A mostly helical surface that mixes aromatic and aliphatic side chains with amides and charges of both signs poses a double problem: a binder has to cover the greasy patches without stranding the polar groups between them. Here that surface belongs to a DUF924 domain-containing protein from Colwelliaceae, and the binder is a nanobody. Structures and outcomes alike are computed, so each verdict reflects a predicted interface and no measured affinity.

Target sequence: MDKNINVIIDFWFGKIEQELSAAKKNQLWYLSTAQDDATITRQFEHLYERALQGQLNCWSETAKGTMALIIVLDQLPRNMYRGTDKAFKSDHLALQYCLLGLAKGYDKQLSLVERSFFYHPLEHAEDINMQQRCVVEFQRLQQEYQGEKQRQFIRSSLEFAKLHLDIIEQFGRFPYRNQVLGRVSTAEEIEFIEKGVNFGQTRN

Starting nanobody: QVQLQESGGGLVQPGGSLRLSCAASGDISKIRALGWYRQSPGKQRELVATIVSFGTTDHVYSVKGRFTISRENAKNAWYLQMNSLKPEDTGVYYCHAVFTKEYDSWGQGTQVTVSS

Backbone model:
């Protein structure tokens, strides 16, 4: 096992107890600072470049290696290249590793918190079929875990998966990516961006 | 971007209290995180308090025990209650909402000045 696999997993998830990371990891995941982004770049950008070039494909032969590839290709670019189109450049490759791992049952070898990020490439795809698959995977998790905190985590994850599905059902893409991707927004997309996730109120 | 507007800042004597409010133009019931940050003179913007969604409950964190964050989804608003204010609390306070990792909004900031 390449030592970098464990380094990436330990960095992103920290200690996993009762299937979950410590609640403070949400700060890294969703409230990362410029210092966090700089640390990620310094530590992991060279691995990202190798993964992008296919040089780490052998990691995909295990569940943990596939999880690490997904973090490197799906999550870390959003930190390293924040506010640019490069943040999304490797999403397709992360999705390929996610789908490969799903076909091999690799997600089922992982803890709950790891599984939730295993499915994020589906959630990030501007593709209705991938969005529907993501919802199905989180719905299945509801049947597999009985702990109260675990069920709360799954319910939240499913809610956000359904939110992403709703956006793709309505627009076929994520409108908040339009500016950095050089895509012209429609009037409906502009309204969505300005109103957030509440979009039932302002149709002509 | 979802528009965020702070209110409730101002001049207050040491030991006093202020309640900051953030009003959002959009629905905040489905968010990853809500927060308050401040930028003191000559310093970088720093976290003051957050609410992070965890299932059907919220995980609340505040850097100082004198400060309390709360939310009111029906009003699309959240608040920072600041008690026992000190001169070092002087700064510009910003509200922040994270809807997804790729989609967040900041307010324009409100000045808080703690001075005799």
């Amino acid at each position: 096992m390449d030592k970098n696999i464990n380094v990436i997993i330990d960095f992103w998830f920290g200690k996993i107890e009762q299937e979950l990371s410590a609640a403070k990891k949400n700060q890294l995941w969703y409230l990362s600072t410029a210092q966090d982004d700089a640390t990620i770049t310094r530590q992991f950008e060279h691995l990202y470049e190798r993964a992008l070039q296919g040089q780490l494909n052998c990691w995909s032969e295990t569940a943990k290696g596939t999880m690490a590839l997904i973090i490197v290709l799906d999550q870390l670019p959003r930190n390293m290249y924040r506010g640019t189109d490069k943040a999304f450049k490797s999403d397709h490759l992360a999705l390929q590793y996610c789908l490969l791992g799903l076909a091999k049952g690799y997600d089922k070898q992982l803890s709950l918190v790891e599984r939730s990020f295993f499915y994020h490439p589906l959630e990030h795809a501007e593709d209705i079929n991938m969005q529907q698959r993501c919802v199905v995977e989180f719905q299945r998790l509801q049947q597999e875990y009985q702990g109260e905190k675990q069920r709360q985590f799954i319910r939240s994850s499913l809610e956000f998966a359904k939110l992403h599905l709703d956006i793709i059902e309505q627009f076929g893409r994520f409108p908040y990516r339009n500016q950095v991707l050089g895509r012209v927004s429609t009037a409906e997309e502009i309204e969505f961006i300005e109103k957030g996730v509440n979009f039932g109120q302002t149709r002509n | 971007q979802v528009q965020l507007q702070e209110s409730g800042g101002g001049l207050v004597q040491p030991g006093g209290s202020l309640r900051l409010s953030c009003a959002a133009s959009g629905d905040i019931s489905k968010i990853r995180a809500l927060g308050w940050y401040r930028q003191s003179p000559g310093k970088q913007r720093e976290l003051v308090a957050t609410i992070v969604s965890f299932g059907t409950t919220d995980h609340v964190y505040s850097v100082k025990g004198r400060f309390t964050i709360s939310r009111e989804n029906a009003k699309n608003a959240w608040y920072l209650q600041m008690n026992s204010l000190k001169p070092e609390d002087t700064g510009v306070y910003y509200c922040h909402a994270v809807f997804t990792k790729e989609y967040d909004s900041w307010g324009q900031g409100t000045q808080v000045t703690v001075s005799s």

Numbering runs sequentially along each chain, without an antibody scheme. Mutations are always in the nanobody, and target residues are labelled as such. Each mutant is made from, and compared with, the current lead, initially the starting sequence.

## Mutant 1: F54Y+G55K

In CDR2, F54 rests against target F153, while G55 only grazes target Q152 and S156. By the model, F54Y+G55K is far less likely to bind. Y54 keeps target F153 and adds N26, and K55 lies along target L20, K149, Q152 and F153. A positive charge beside a target lysine and hydrophobic residues may be costly, though the added hydroxyl could also contribute.

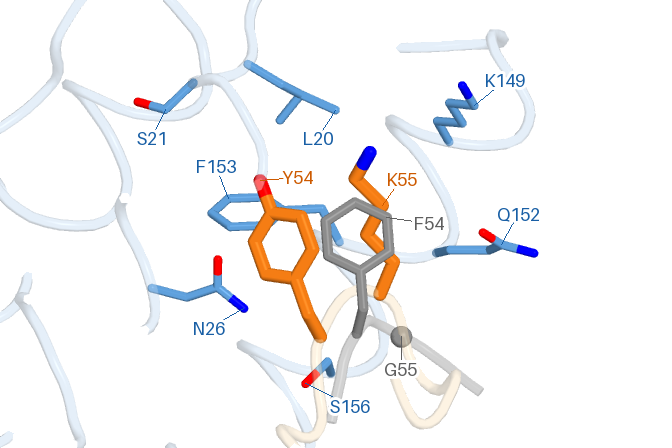
F54Y+G55K near target N26, K149 and F153, with old side chains gray, new ones orange and target residues blue. Each close-up shows one of several predicted models, with close polar atoms joined by dashes; the text counts only contacts that most of the models share.

## Mutant 2: A33R+V98I+Y103W

A33 in CDR1 touches target L31. In CDR3, V98 brushes target Y30 and L31, and Y103 packs against target Y176, I193 and G196 while hydrogen bonding to the I193 backbone. The model finds this mutant far less likely to bind and cannot place it confidently. All three side chains grow, so crowding is plausible but unconfirmed.

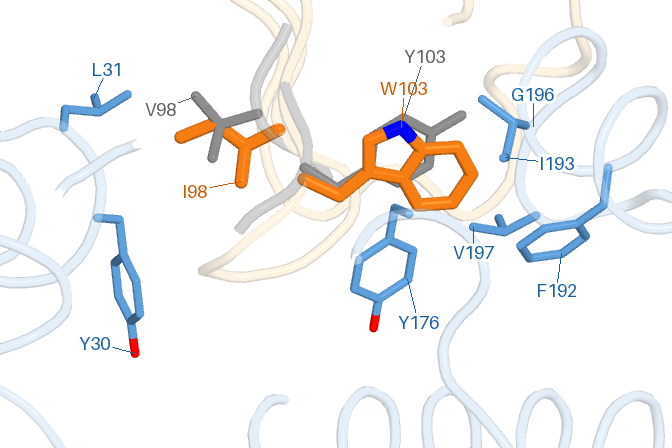
Y103W and V98I with target Y30, L31, Y176 and I193.

## Mutant 3: G26M+T57S+Y103A

G26 in CDR1 skims target K195, T57 in CDR2 skims target Q152, and Y103 spans target Y176 and I193. Binding becomes less likely, by the model. M26 reaches target G196 and S57 changes little, but A103 retains only target Y176. Losing the ring's packing and the hydrogen bond to target I193 probably outweighs the methionine's gain.

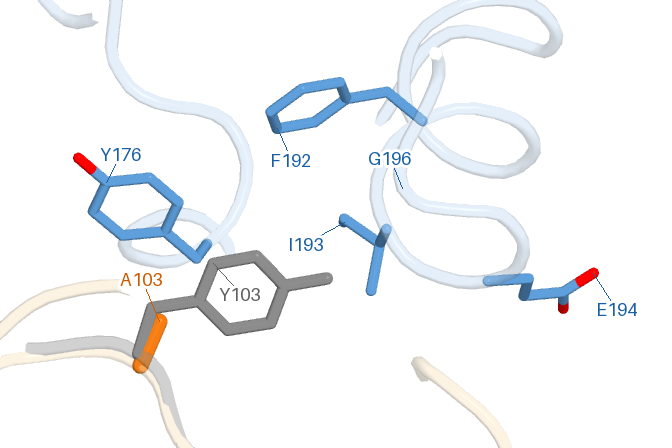
Y103A with target Y176, I193 and G196.

## Mutant 4: G26D+G55P+T56W

All three original residues make only glancing contact: G26 with target K195, G55 with target Q152 and S156, and T56 with target Q152 and R155. The mutant comes out far less likely to bind in the model. No reliable pose emerges, so contacts cannot explain this, although proline next to a bulky tryptophan might distort CDR2.

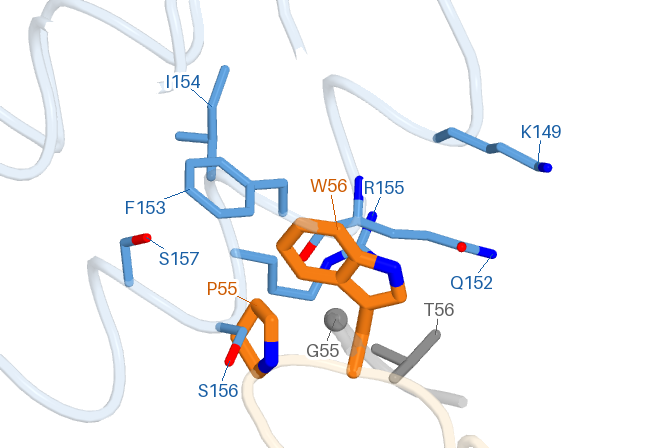
T56W and G55P, overlaid on the current lead's pose, near target Q152, R155 and S156.

## Mutant 5: E102L+Y103L

E102 in CDR3 forms salt bridges with target R78 and R177 and packs against target F88 and Y176, next to Y103 on target I193. With both turned to leucine, the model rates binding far less likely. L102 touches target R78, R82 and F88 but cannot pair with the arginines, and L103 keeps only target Y176. Hydrophobic contact seems a poor substitute for the lost polar bonds.

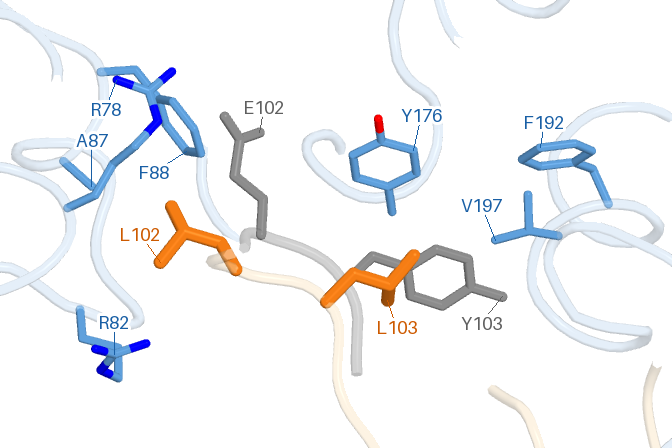
E102L+Y103L with target R78, R82, F88 and Y176.

## Mutant 6: D27N+G55T+E102W

D27 in CDR1 lies at the fringe of target K195 and V197, G55 has little contact, and E102 pairs with target R78 and R177. This combination is far less likely to bind, by the model, and its placement is uncertain. Removing the carboxylate between the arginines is a reasonable suspect, though it is not isolated.

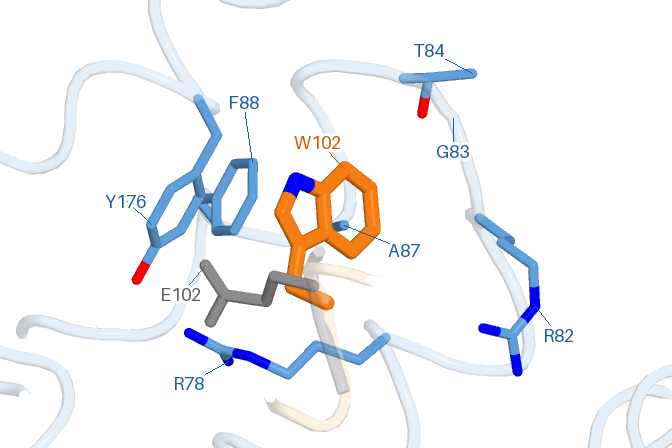
E102W near target R78, R82 and F88.

## Mutant 7: I31L+A33S+Y103D

In CDR1, I31 just reaches target F160 and A33 meets target L31; Y103 covers target Y176 and I193. The modelled likelihood of binding falls sharply, leaving no dependable pose. Aspartate would put a short, charged group against a largely hydrophobic patch, which may matter more than the milder CDR1 changes.

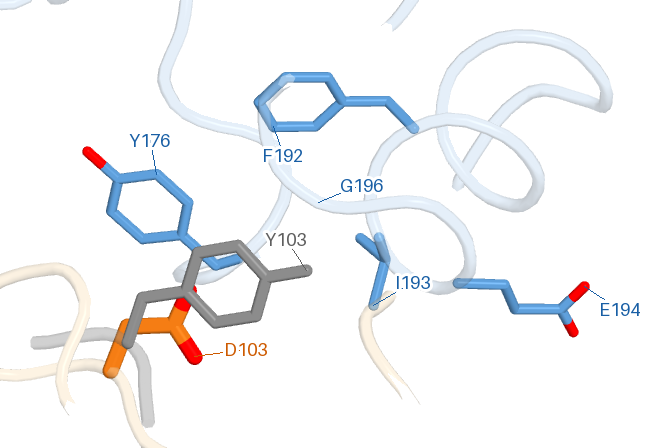
Y103D, overlaid on the current lead's pose, near target Y176, I193 and E194.

## Mutant 8: G55K+Y103R

Cations replace G55, at the edge of target Q152 and S156, and Y103, on target Y176 and I193. The model judges the result far less likely to bind and settles on no convincing arrangement. Both positions have also been changed in earlier unfavorable mutants, so either could be responsible.

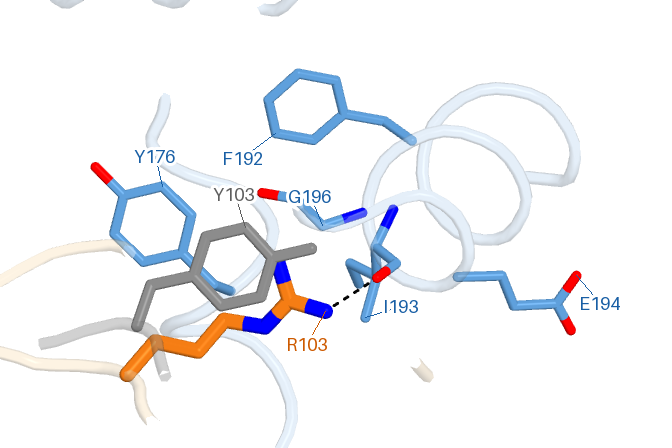
Y103R with target Y176, I193 and E194.

## Mutant 9: K101P+Y103P

K101 in CDR3 hydrogen bonds to target Q75 and N79 and leans on target R78, while Y103 bonds to the backbone of target I193. Binding is far less likely for the double proline mutant, by the model. The pose shifts: P101 meets target H164, I167 and F174, and P103 touches target Y176. The unchanged E102 loses its salt bridges, suggesting that the prolines bend the whole loop out of position.

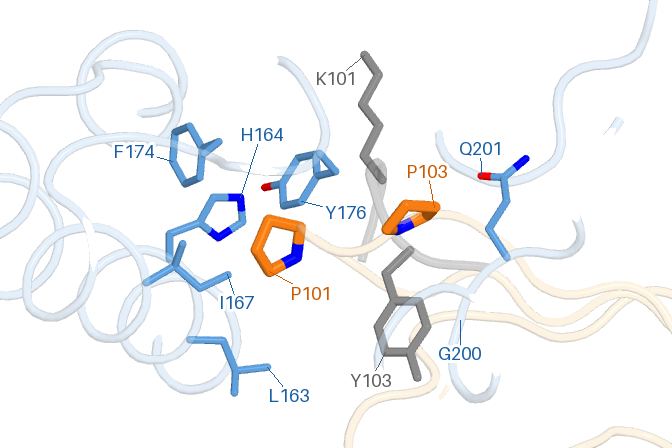
K101P+Y103P near target H164, I167 and Y176, with the earlier binder overlaid on the mutant's pose.

## Mutant 10: K30R+K101R

K30 in CDR1 has only faint contact with target E159, F160 and V197, whereas K101 donates hydrogen bonds to target Q75 and N79. By the model, K30R+K101R is more likely to bind, and it becomes the current lead.

R101 keeps those bonds, adds others to the backbone of target W29 and Q75, and packs against target W12 and Y30. Its broad guanidinium can serve more acceptors than lysine's amine, which may offset the like charge of nearby target R82. R30 also gains contact, with target N198, so the credit cannot be divided.

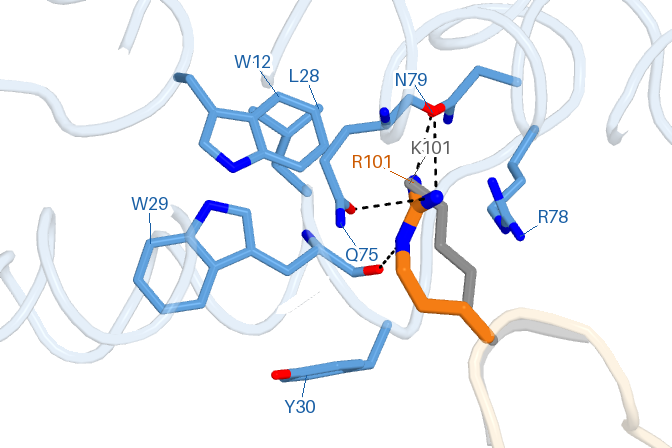
K101R with target W29, Y30, Q75 and N79.

## Mutant 11: F99Y+E102L

F99 in CDR3 sits against target V197, and E102 still bridges target R78 and R177. The model makes this pair far less likely to bind. Y99 keeps the valine contact, while L102 packs on target R78 and F88 without any salt bridge. As in mutants 5 and 6, the missing negative charge is the likeliest cause.

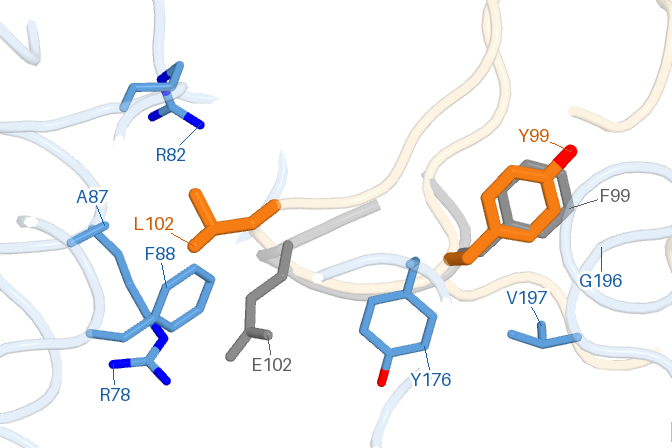
E102L and F99Y with target R78, F88 and V197.

## Mutant 12: I31F+V52I+G55W

I31 grazes target F160, V52 in CDR2 touches target N26, and G55 passes lightly by target Q152, S156 and E159. Enlarging all three makes binding more likely, by the model, and this mutant takes over as the current lead.

F31 reaches target G196, I52 adds target L31, and W55 lies across target S156 and E159. Larger nonpolar side chains probably fill loosely packed space, despite some lost contacts with target K195 and N198. Bulk is evidently tolerated at 55, so size alone is unlikely to explain the earlier results there.

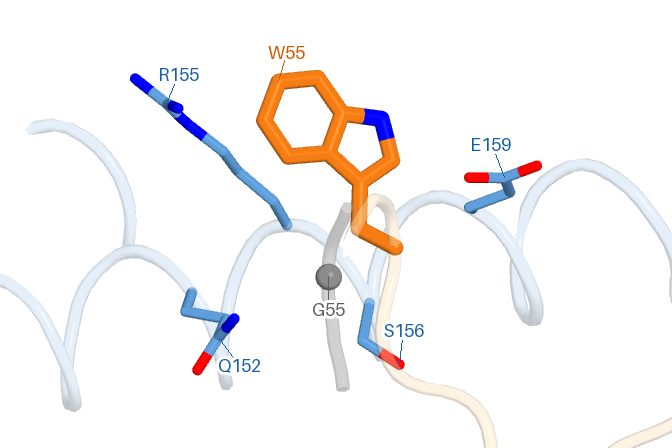
G55W with target Q152, S156 and E159.

## Mutant 13: R32N+R101W

R32 in CDR1 hydrogen bonds to target Y30 and S156 and packs against target Y30 and F160. R101 bonds to target W29, Q75 and N79. Without these arginines the nanobody is far less likely to bind, by the model. N32 retains only target F160, and W101 turns toward target R78, A87 and F88. The new packing apparently cannot replace the hydrogen bonds lost at both positions.

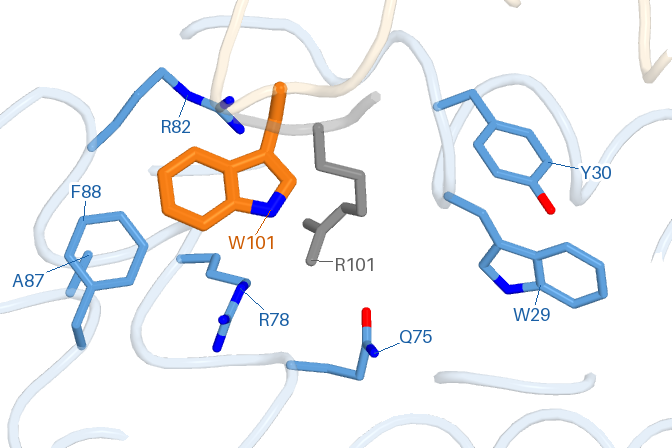
R101W with target W29, Q75, R78 and F88.

## Mutant 14: T56V+D58L

Neither T56 nor D58 in CDR2 holds a steady contact with the target in the current lead. The model rates T56V+D58L more likely to bind, making it the current lead.

V56 packs against target N26, and L58 against target A23 and K24. Nonpolar groups plausibly settle on this helix more easily because they are cheaper to strip of water. Elsewhere, R30 gains a salt bridge with target D166 and I52 reaches target Y30, while F31 leaves target G196, so a wider adjustment may contribute.

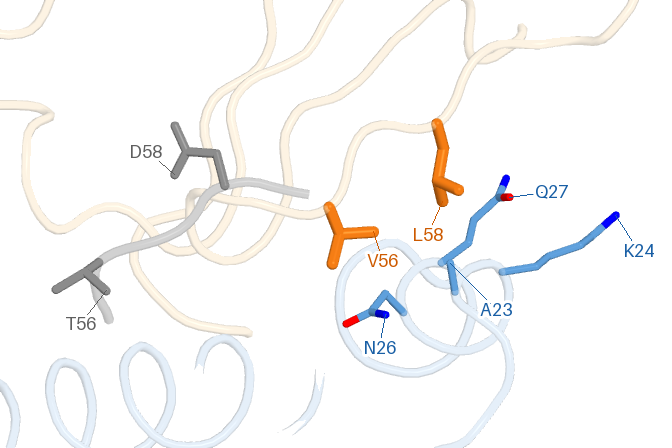
D58L and T56V near target A23, K24 and N26, with the earlier binder overlaid on the mutant's pose.

## Mutant 15: I52V+W55G

These mutations restore two starting residues. I52 now contacts target N26, Y30 and L31, and W55 covers target K149, Q152 and F153. The reversion is far less likely to bind, by the model. V52 keeps only target N26, G55 has no steady partner, and R30 loses its salt bridge. The larger side chains appear to support the interface, though their separate shares remain unknown.

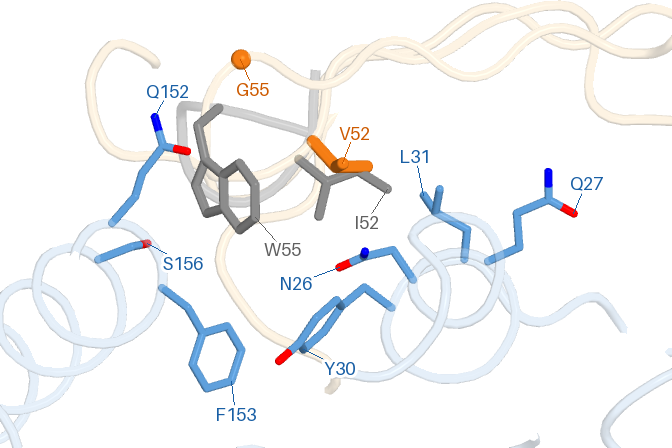
I52V+W55G with target Y30, L31, Q152 and F153.

## What this target wants

The best design overall is mutant 14, which carries K30R+I31F+V52I+G55W+T56V+D58L+K101R. By the model, it is far more likely to bind than the starting nanobody, and its interface is predicted with confidence.

Final nanobody: QVQLQESGGGLVQPGGSLRLSCAASGDISRFRALGWYRQSPGKQRELVATIISFWVTLHVYSVKGRFTISRENAKNAWYLQMNSLKPEDTGVYYCHAVFTREYDSWGQGTQVTVSS

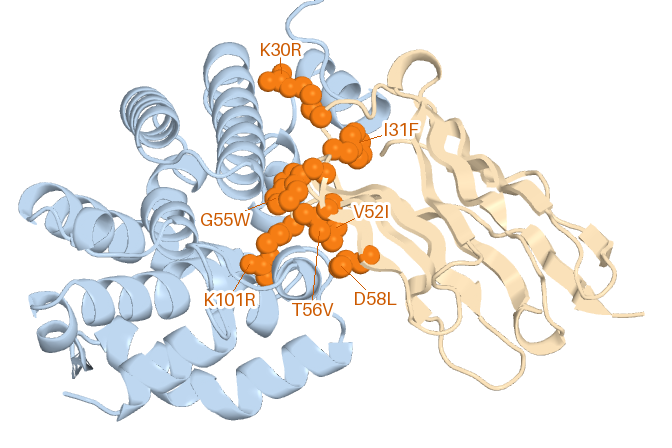
The final complex, with the target pale blue, the nanobody pale orange and side chains that differ from the start as orange spheres.

In CDR3, the predictions favor precise polar matches: arginine at 101 for target W29, Q75 and N79, glutamate at 102 for target R78 and R177, and tyrosine at 103 for target Y176 and I193. Beside them, F99 covers target L163, I167, Y176 and F192. In CDR1, they favor long cations, with R32 on target Y30 and F160 and R30 paired with target D166.

In CDR2, they favor nonpolar coverage: aliphatic residues at 52, 56 and 58 along the target stretch from A23 to L31, and aromatic rings at 54 and 55 along the target helix from K149 to F160.

They argue against neutralizing E102, replacing Y103, stripping the hydrogen bond donors at 32 and 101, putting proline into these loops or lysine at 55, and shrinking 52 and 55 together. Every mutant combines mutations, so these single-position preferences remain inferences.